User: The target is a chemoreceptor zinc-binding domain-containing protein from Gammaproteobacteria.

Target sequence: MANKAFFMLRLNDHIQYLRKMDAALKSESDFLGSTHQDCKLGKWIYGEALDEIAALQDYAKAKAIYDSMLGPHEQFHAAGHKALECKKVGNEAGAQAAMTEMHILSNTLTTKLLELDKLS

Starting nanobody, numbered sequentially along the chain: QVQLQESGGGLVQPGGSLRLSCAASGFTLRDYLSYWVRQAPEKGLEWVSTILRFTDKTYYKDSVKGRFTVSRDNAKNTLYLQMNSLKPEDAAQYYCAADGVSGSRLQDYRGQGTQVTVSS

Predicted starting complex, target first:
Amino acid sequence: MANKAFFMLRLNDHIQYLRKMDAALKSESDFLGSTHQDCKLGKWIYGEALDEIAALQDYAKAKAIYDSMLGPHEQFHAAGHKALECKKVGNEAGAQAAMTEMHILSNTLTTKLLELDKLS
Amino acid sequence: QVQLQESGGGLVQPGGSLRLSCAASGFTLRDYLSYWVRQAPEKGLEWVSTILRFTDKTYYKDSVKGRFTVSRDNAKNTLYLQMNSLKPEDAAQYYCAADGVSGSRLQDYRGQGTQVTVSS
């Protein structure tokens, strides 16, 4: 049975976090971010993800994509927290640099999840 | 020290049986995605069987379904591969593997392998 819905759910989870973070950076919400382990995507990465990709026909390829997500995901959260901290102290140049990095890392994560979806 | 140690290989006649063991030390095998791969001369690594961490669901390469059974004994911290109805094409070096993750860091372990030879 195909597992197509699982990776699109994870992509949606990531996008919802990004939208909350963007709103917080515009002072439109009180969202404070979370650690990379506590967001919904992170709970999946450090929870069920390995078992889910093990059910795919090409585990070696899926594992390589999964492995390549771990660093960028943690860095995405770090960039978001940096952006919030810069905004808090009025460092606009730092905030913009951190937000740019956050969005670049978000695109990397999106690409990786779509690659996993293609293997399902 | 962290280690996976395979044993139970040997020489067997076609149609015979062998039970491979993979003893883990220095970590709890239950927390890792555990699987068997094999390598015959002049061939790459070939996935054989996987047992999932949370559901204990098992998966097999089509050519070994019904003949091979993967299992895990958590009390002995050991992974097994029961191989029945062995064929010449099953002859290979067999490796156990355990894949995991903590934070952004991979924790993947591999054994040194055990040889299975099937005589004509």

Advisor: Every structure here is modelled, so each effect on binding is a prediction rather than a measurement.

User: What do the binder substitutions F54K and D108S do?

Advisor: Phe54 in CDR2 lies against target Gly47, Glu48 and Asp51. Asp108 in CDR3 forms a salt bridge with target Lys63 but sits near the negative Asp67. With both replaced, predicted binding is stronger, and this candidate becomes the reference. Lys54 only grazes target Asp51, Ser108 hydrogen-bonds to Lys63, and binder Trp47 gains contacts with target Gln57, Asp58 and Tyr59. Relief of charge repulsion may help, though the pair does not isolate either substitution.

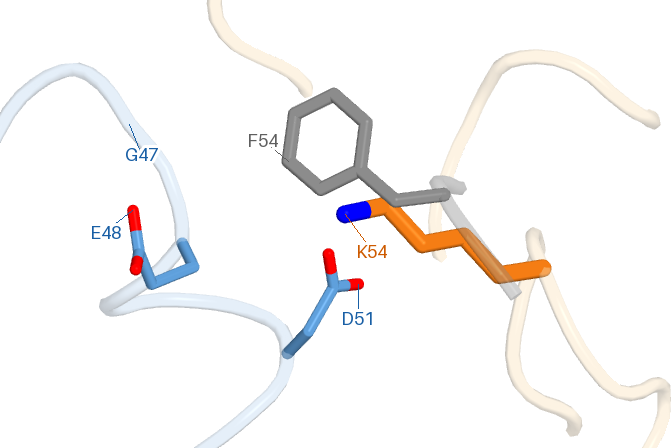
F54K beside target Gly47, Glu48 and Asp51, with the old side chain gray, the new one orange and target residues blue. Dashes in these pictures mark polar contacts in a single prediction; the text follows the consensus of the predictions, so the two can differ.

User: What about Y35V with Y59T?

Advisor: Binder Tyr35 rests on target Tyr59, and the binder's own Tyr59 on target Ala55. The modelled interaction gets weaker, so the reference stays. Val35 keeps its partner, while Thr59 only brushes target Ala54. The smaller side chains probably cover this helical surface less well.

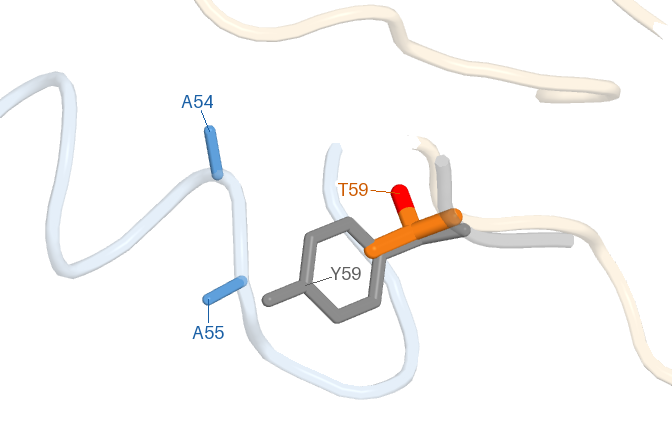
Y59T near target Ala54 and Ala55.

User: And Y35F with V101A?

Advisor: Tyr35 contacts target Tyr59, and Val101 in CDR3 sits against target Tyr46 and Leu50. Predicted binding is much weaker. The candidate cannot be placed reliably on the target, so its contacts are unknown. Losing the hydroxyl, the valine's hydrophobic bulk or both could be responsible.

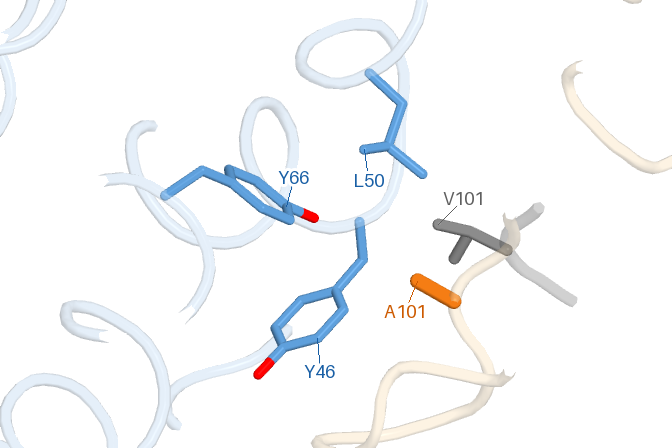
V101A with target Tyr46, Leu50 and Tyr66.

User: How does L33M fare?

Advisor: Leu33 in CDR1 nestles among target Leu50, Ala54 and Tyr59. Methionine makes the modelled interaction far weaker, leaving no dependable bound arrangement. Both residues are hydrophobic, which suggests that leucine's branched shape matters here.

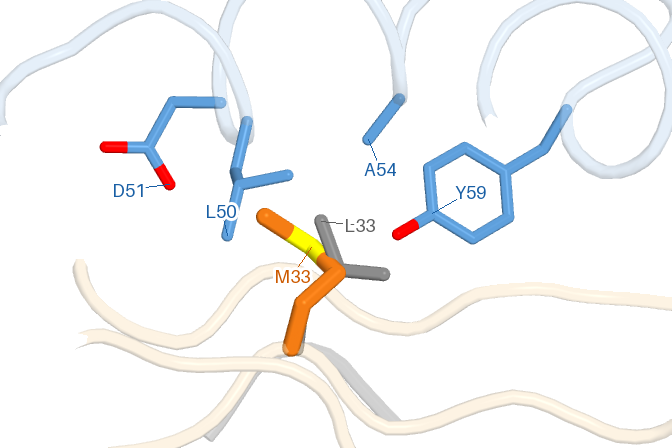
L33M among target Leu50, Asp51, Ala54 and Tyr59.

User: What happens with Y35K and R53K?

Advisor: Tyr35 leans on target Tyr59, while Arg53 in CDR2 forms a salt bridge with target Asp51. Predicted binding is much weaker, and the docking is uncertain. Lysine keeps arginine's charge without its branched hydrogen-bonding group, and at position 35 it trades an aromatic ring for a charge. Either change could be costly.

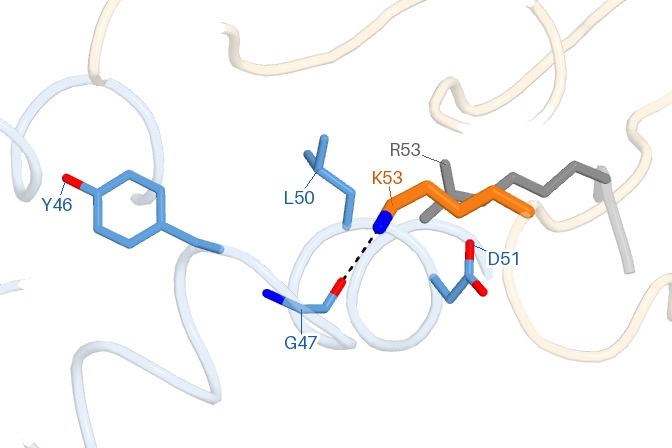
R53K near target Tyr46, Gly47, Leu50 and Asp51.

User: What does T28I do?

Advisor: Thr28 in CDR1 has no consistent contact with the target. Predicted binding is essentially unchanged, and the substitution is not kept. Ile28 finds no lasting partner either, which likely explains the indifference, although binder Trp47 loses its contact with target Asp58.

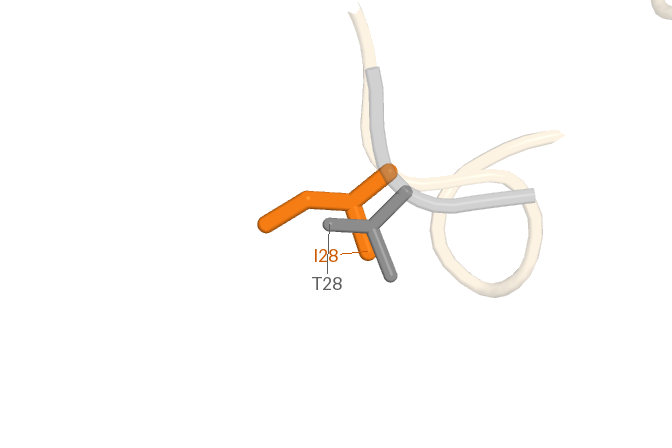
T28I, with no target residue near enough to draw.

User: How about R53H with V101K?

Advisor: Arg53 pairs with target Asp51, and Val101 touches target Tyr46 and Leu50. The modelled interaction gets weaker. His53 hardly reaches Asp51, while Lys101 hydrogen-bonds to the Tyr46 backbone, and binder Ser104 lets go of target Gln37. The new bond may not repay the lost salt bridge and packing.

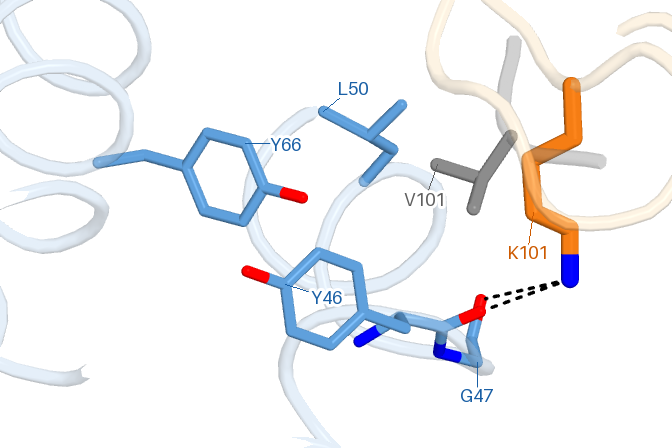
V101K beside target Tyr46, Gly47, Leu50 and Tyr66.

User: And T50V with V101G?

Advisor: Binder Thr50 in CDR2 skims target Ala54 and Tyr59, while Val101 meets target Tyr46 and Leu50. This candidate's predicted binding is weaker. Val50 settles against target Ala54, but Gly101 holds no stable contact. Glycine removes a hydrophobic side chain and may loosen the loop, though the effect of T50V cannot be separated out.

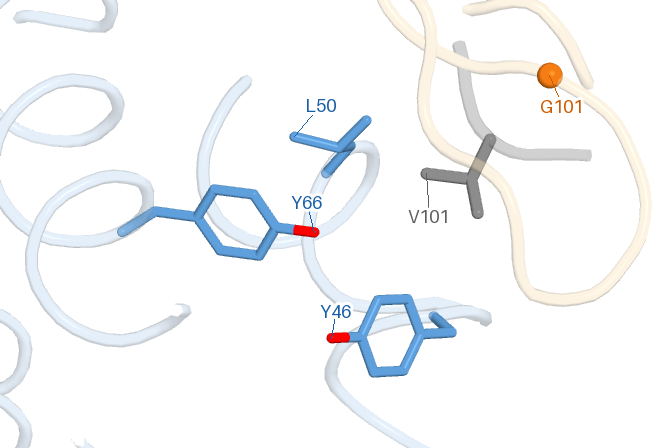
V101G near target Tyr46, Leu50 and Tyr66.

User: What comes of D99Y and L106Y?

Advisor: In CDR3, Asp99 hydrogen-bonds to target Tyr59 and forms a salt bridge with Lys63, while Leu106 lies against target Lys63 and Tyr66. The modelled interaction becomes far weaker, with no trustworthy placement. Plausible causes are the missing negative charge and crowding by the new rings.

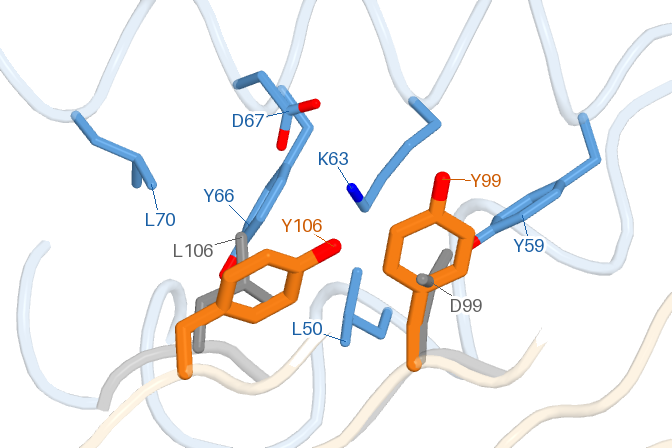
D99Y and L106Y laid onto the reference's pose, near target Tyr59, Lys63, Tyr66 and Asp67.

User: What about Y59W in the binder?

Advisor: This CDR2 tyrosine rests on target Ala55. With tryptophan, predicted binding is much weaker, and the complex is too uncertain to assign contacts. Since the threonine candidate also loses ground, the site may prefer tyrosine's particular size and shape.

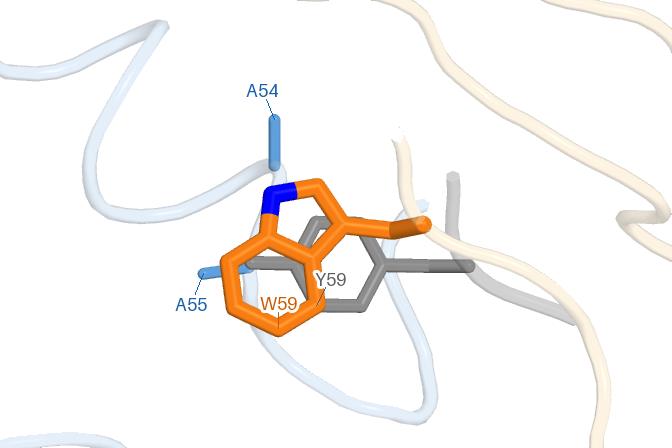
Y59W beside target Ala54 and Ala55.

User: How does L33G compare?

Advisor: Leu33 fills the space by target Leu50, Ala54 and Tyr59. The modelled interaction gets much weaker, and no convincing complex emerges. Glycine presumably leaves that hydrophobic patch uncovered, consistent with the need for a close fit that methionine suggests.

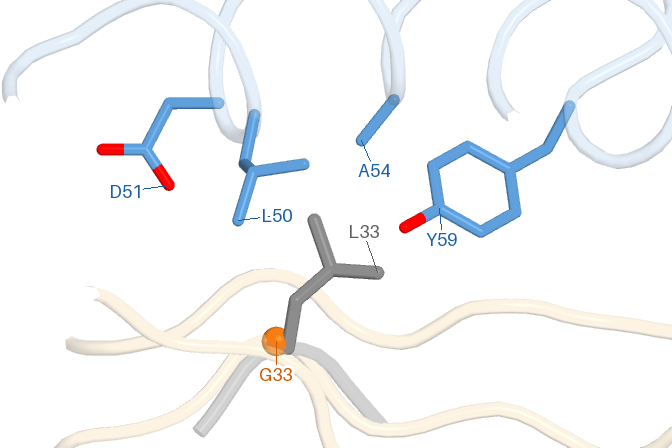
L33G with target Leu50, Asp51, Ala54 and Tyr59.

User: And D99A alone?

Advisor: Asp99 links to target Tyr59 and Lys63 through its carboxylate. Predicted binding is far weaker, with the binder's position unresolved. Alanine adds no bulk and can make neither the side-chain hydrogen bond nor the salt bridge, so those polar links appear important.

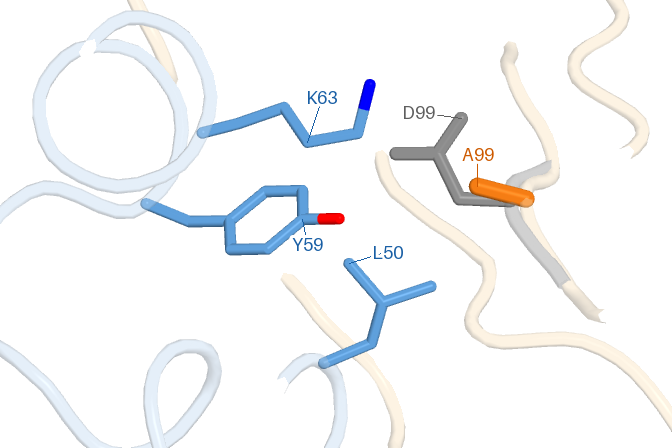
D99A laid onto the reference's pose, with target Leu50, Tyr59 and Lys63.

User: What do L33K and L52K do together?

Advisor: Leu33 contacts target Leu50, Ala54 and Tyr59, whereas Leu52 in CDR2 lightly touches target Asp51 and Ala54. The pair makes the modelled interaction much weaker, and its geometry is unreliable. Burying a charge at position 33 is probably unfavorable, but Lys52 may contribute too.

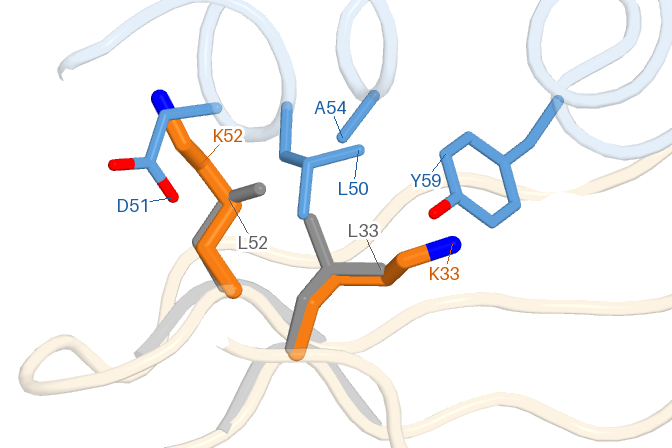
L33K and L52K overlaid on the reference's pose, by target Leu50, Asp51, Ala54 and Tyr59.

User: What about D99S with G100F?

Advisor: Asp99 engages target Tyr59 and Lys63, and its neighbor Gly100 just reaches target Leu50. Predicted binding is much weaker, without a credible bound structure. Serine lacks the charge, as do the other replacements at position 99, and phenylalanine may also crowd or distort the loop.

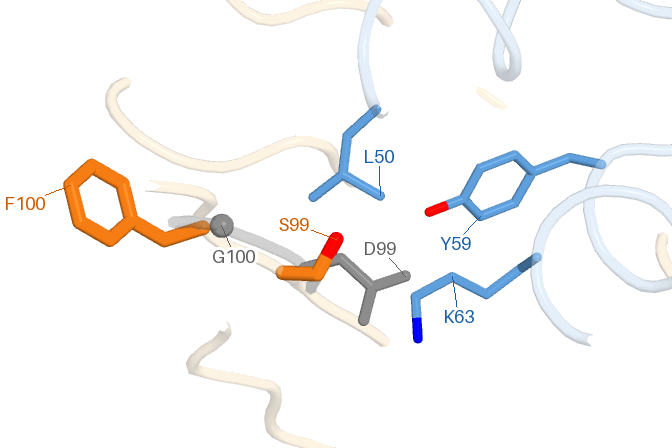
D99S and G100F placed on the reference's pose, near target Leu50, Tyr59 and Lys63.

User: How does L106A fare?

Advisor: Leu106 sits against target Lys63 and Tyr66. The modelled interaction gets stronger, making this the new reference, with F54K and D108S retained. Ala106 touches target Asp67. Binder Leu52 now packs against target Asp51, and Arg53 gains contact with target Leu50 and a backbone hydrogen bond to Asp51, while binder Trp47 loses its contacts. A smaller side chain in CDR3 may let CDR2 seat more closely.

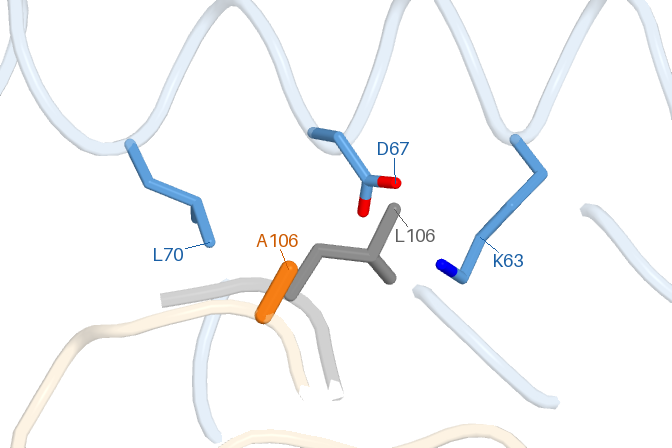
L106A, with the old binder laid onto the new pose, near target Lys63, Asp67 and Leu70.

User: What happens with L52F and R105F?

Advisor: Leu52 touches target Asp51, and Arg105 in CDR3 forms a salt bridge with target Glu74. Predicted binding is far weaker. The binder shifts, with Phe52 spreading over target Asp51, Ala54 and Ala55 and Phe105 only grazing target Tyr46. The Glu74 bridge disappears, as do backbone hydrogen bonds from binder Arg53 and Lys54 to Asp51. These polar losses seem to outweigh the added contacts.

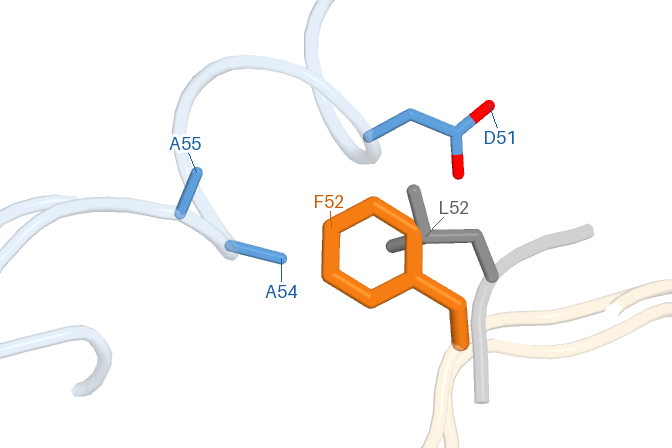
L52F beside target Asp51, Ala54 and Ala55.

User: And S104A?

Advisor: Ser104 in CDR3 hydrogen-bonds to His36 and Gln37 in a target loop and touches target Tyr46. With alanine, the modelled interaction gets weaker. Ala104 still meets Gln37 but makes neither hydrogen bond, which points to the hydroxyl as the useful feature.

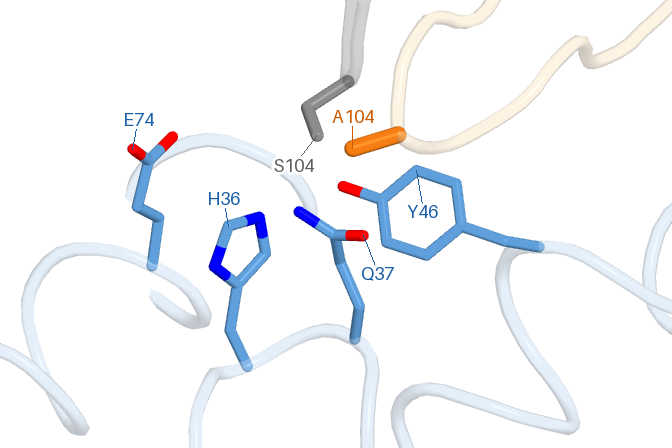
S104A with target His36, Gln37, Tyr46 and Glu74.

User: What does K54F do?

Advisor: In the current reference, Lys54 forms a salt bridge with target Glu48 and a backbone hydrogen bond to Asp51. Predicted binding is stronger with the starting phenylalanine restored, and this candidate becomes the reference. Phe54 keeps the backbone bond and lies over target Gly47 and Glu48. A flat ring may suit the helix surface exposed at glycine better than a flexible, charged chain does. This also suggests that D108S drives the gain in the first candidate, although the background differs.

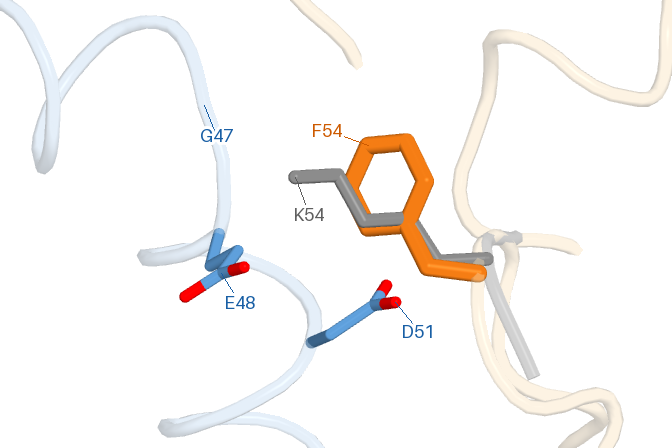
K54F near target Gly47, Glu48 and Asp51.

User: Which candidate is best overall?

Advisor: It is this latest reference: QVQLQESGGGLVQPGGSLRLSCAASGFTLRDYLSYWVRQAPEKGLEWVSTILRFTDKTYYKDSVKGRFTVSRDNAKNTLYLQMNSLKPEDAAQYYCAADGVSGSRAQSYRGQGTQVTVSS

It differs from the start by L106A and D108S. Its predicted binding is much stronger, and its interface is modelled with confidence.

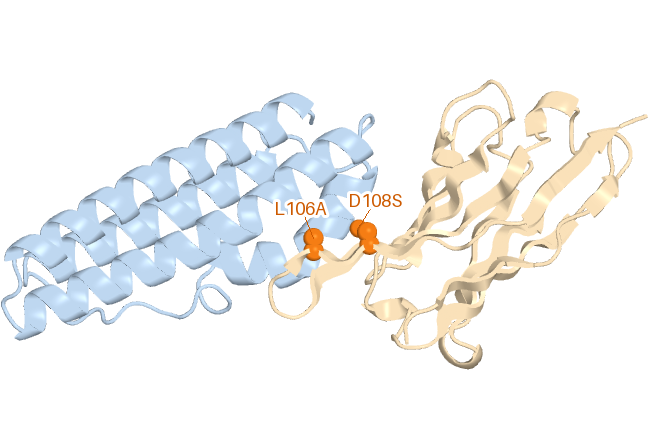
The whole final complex, with the target pale blue, the binder pale orange and side chains that differ from the start as orange spheres.

User: What does this target want from a binder?

Advisor: The predictions favor closely fitted packing supported by specific polar links. For packing, they favor binder Leu33 and Tyr35 against target Tyr59, binder Tyr59 on target Ala55, an aromatic Phe54 over target Gly47 and Glu48, and a compact hydrophobic Val101 by target Tyr46. For polar links, they favor an acidic Asp99 facing target Tyr59 and Lys63, the Ser104 hydroxyl at target His36 and Gln37, and Arg53 and Arg105 opposite target Asp51 and Glu74. Near target Lys63 and Asp67, they prefer small, uncharged residues at binder positions 106 and 108. The evidence for positions 35, 53, 101, 105 and 108 comes only from paired substitutions and is less certain.

The predictions argue against reshaping binder Leu33, enlarging binder Tyr59, removing the Asp99 charge or the Ser104 hydroxyl, and adding aromatic bulk at the expense of salt bridges and hydrogen bonds.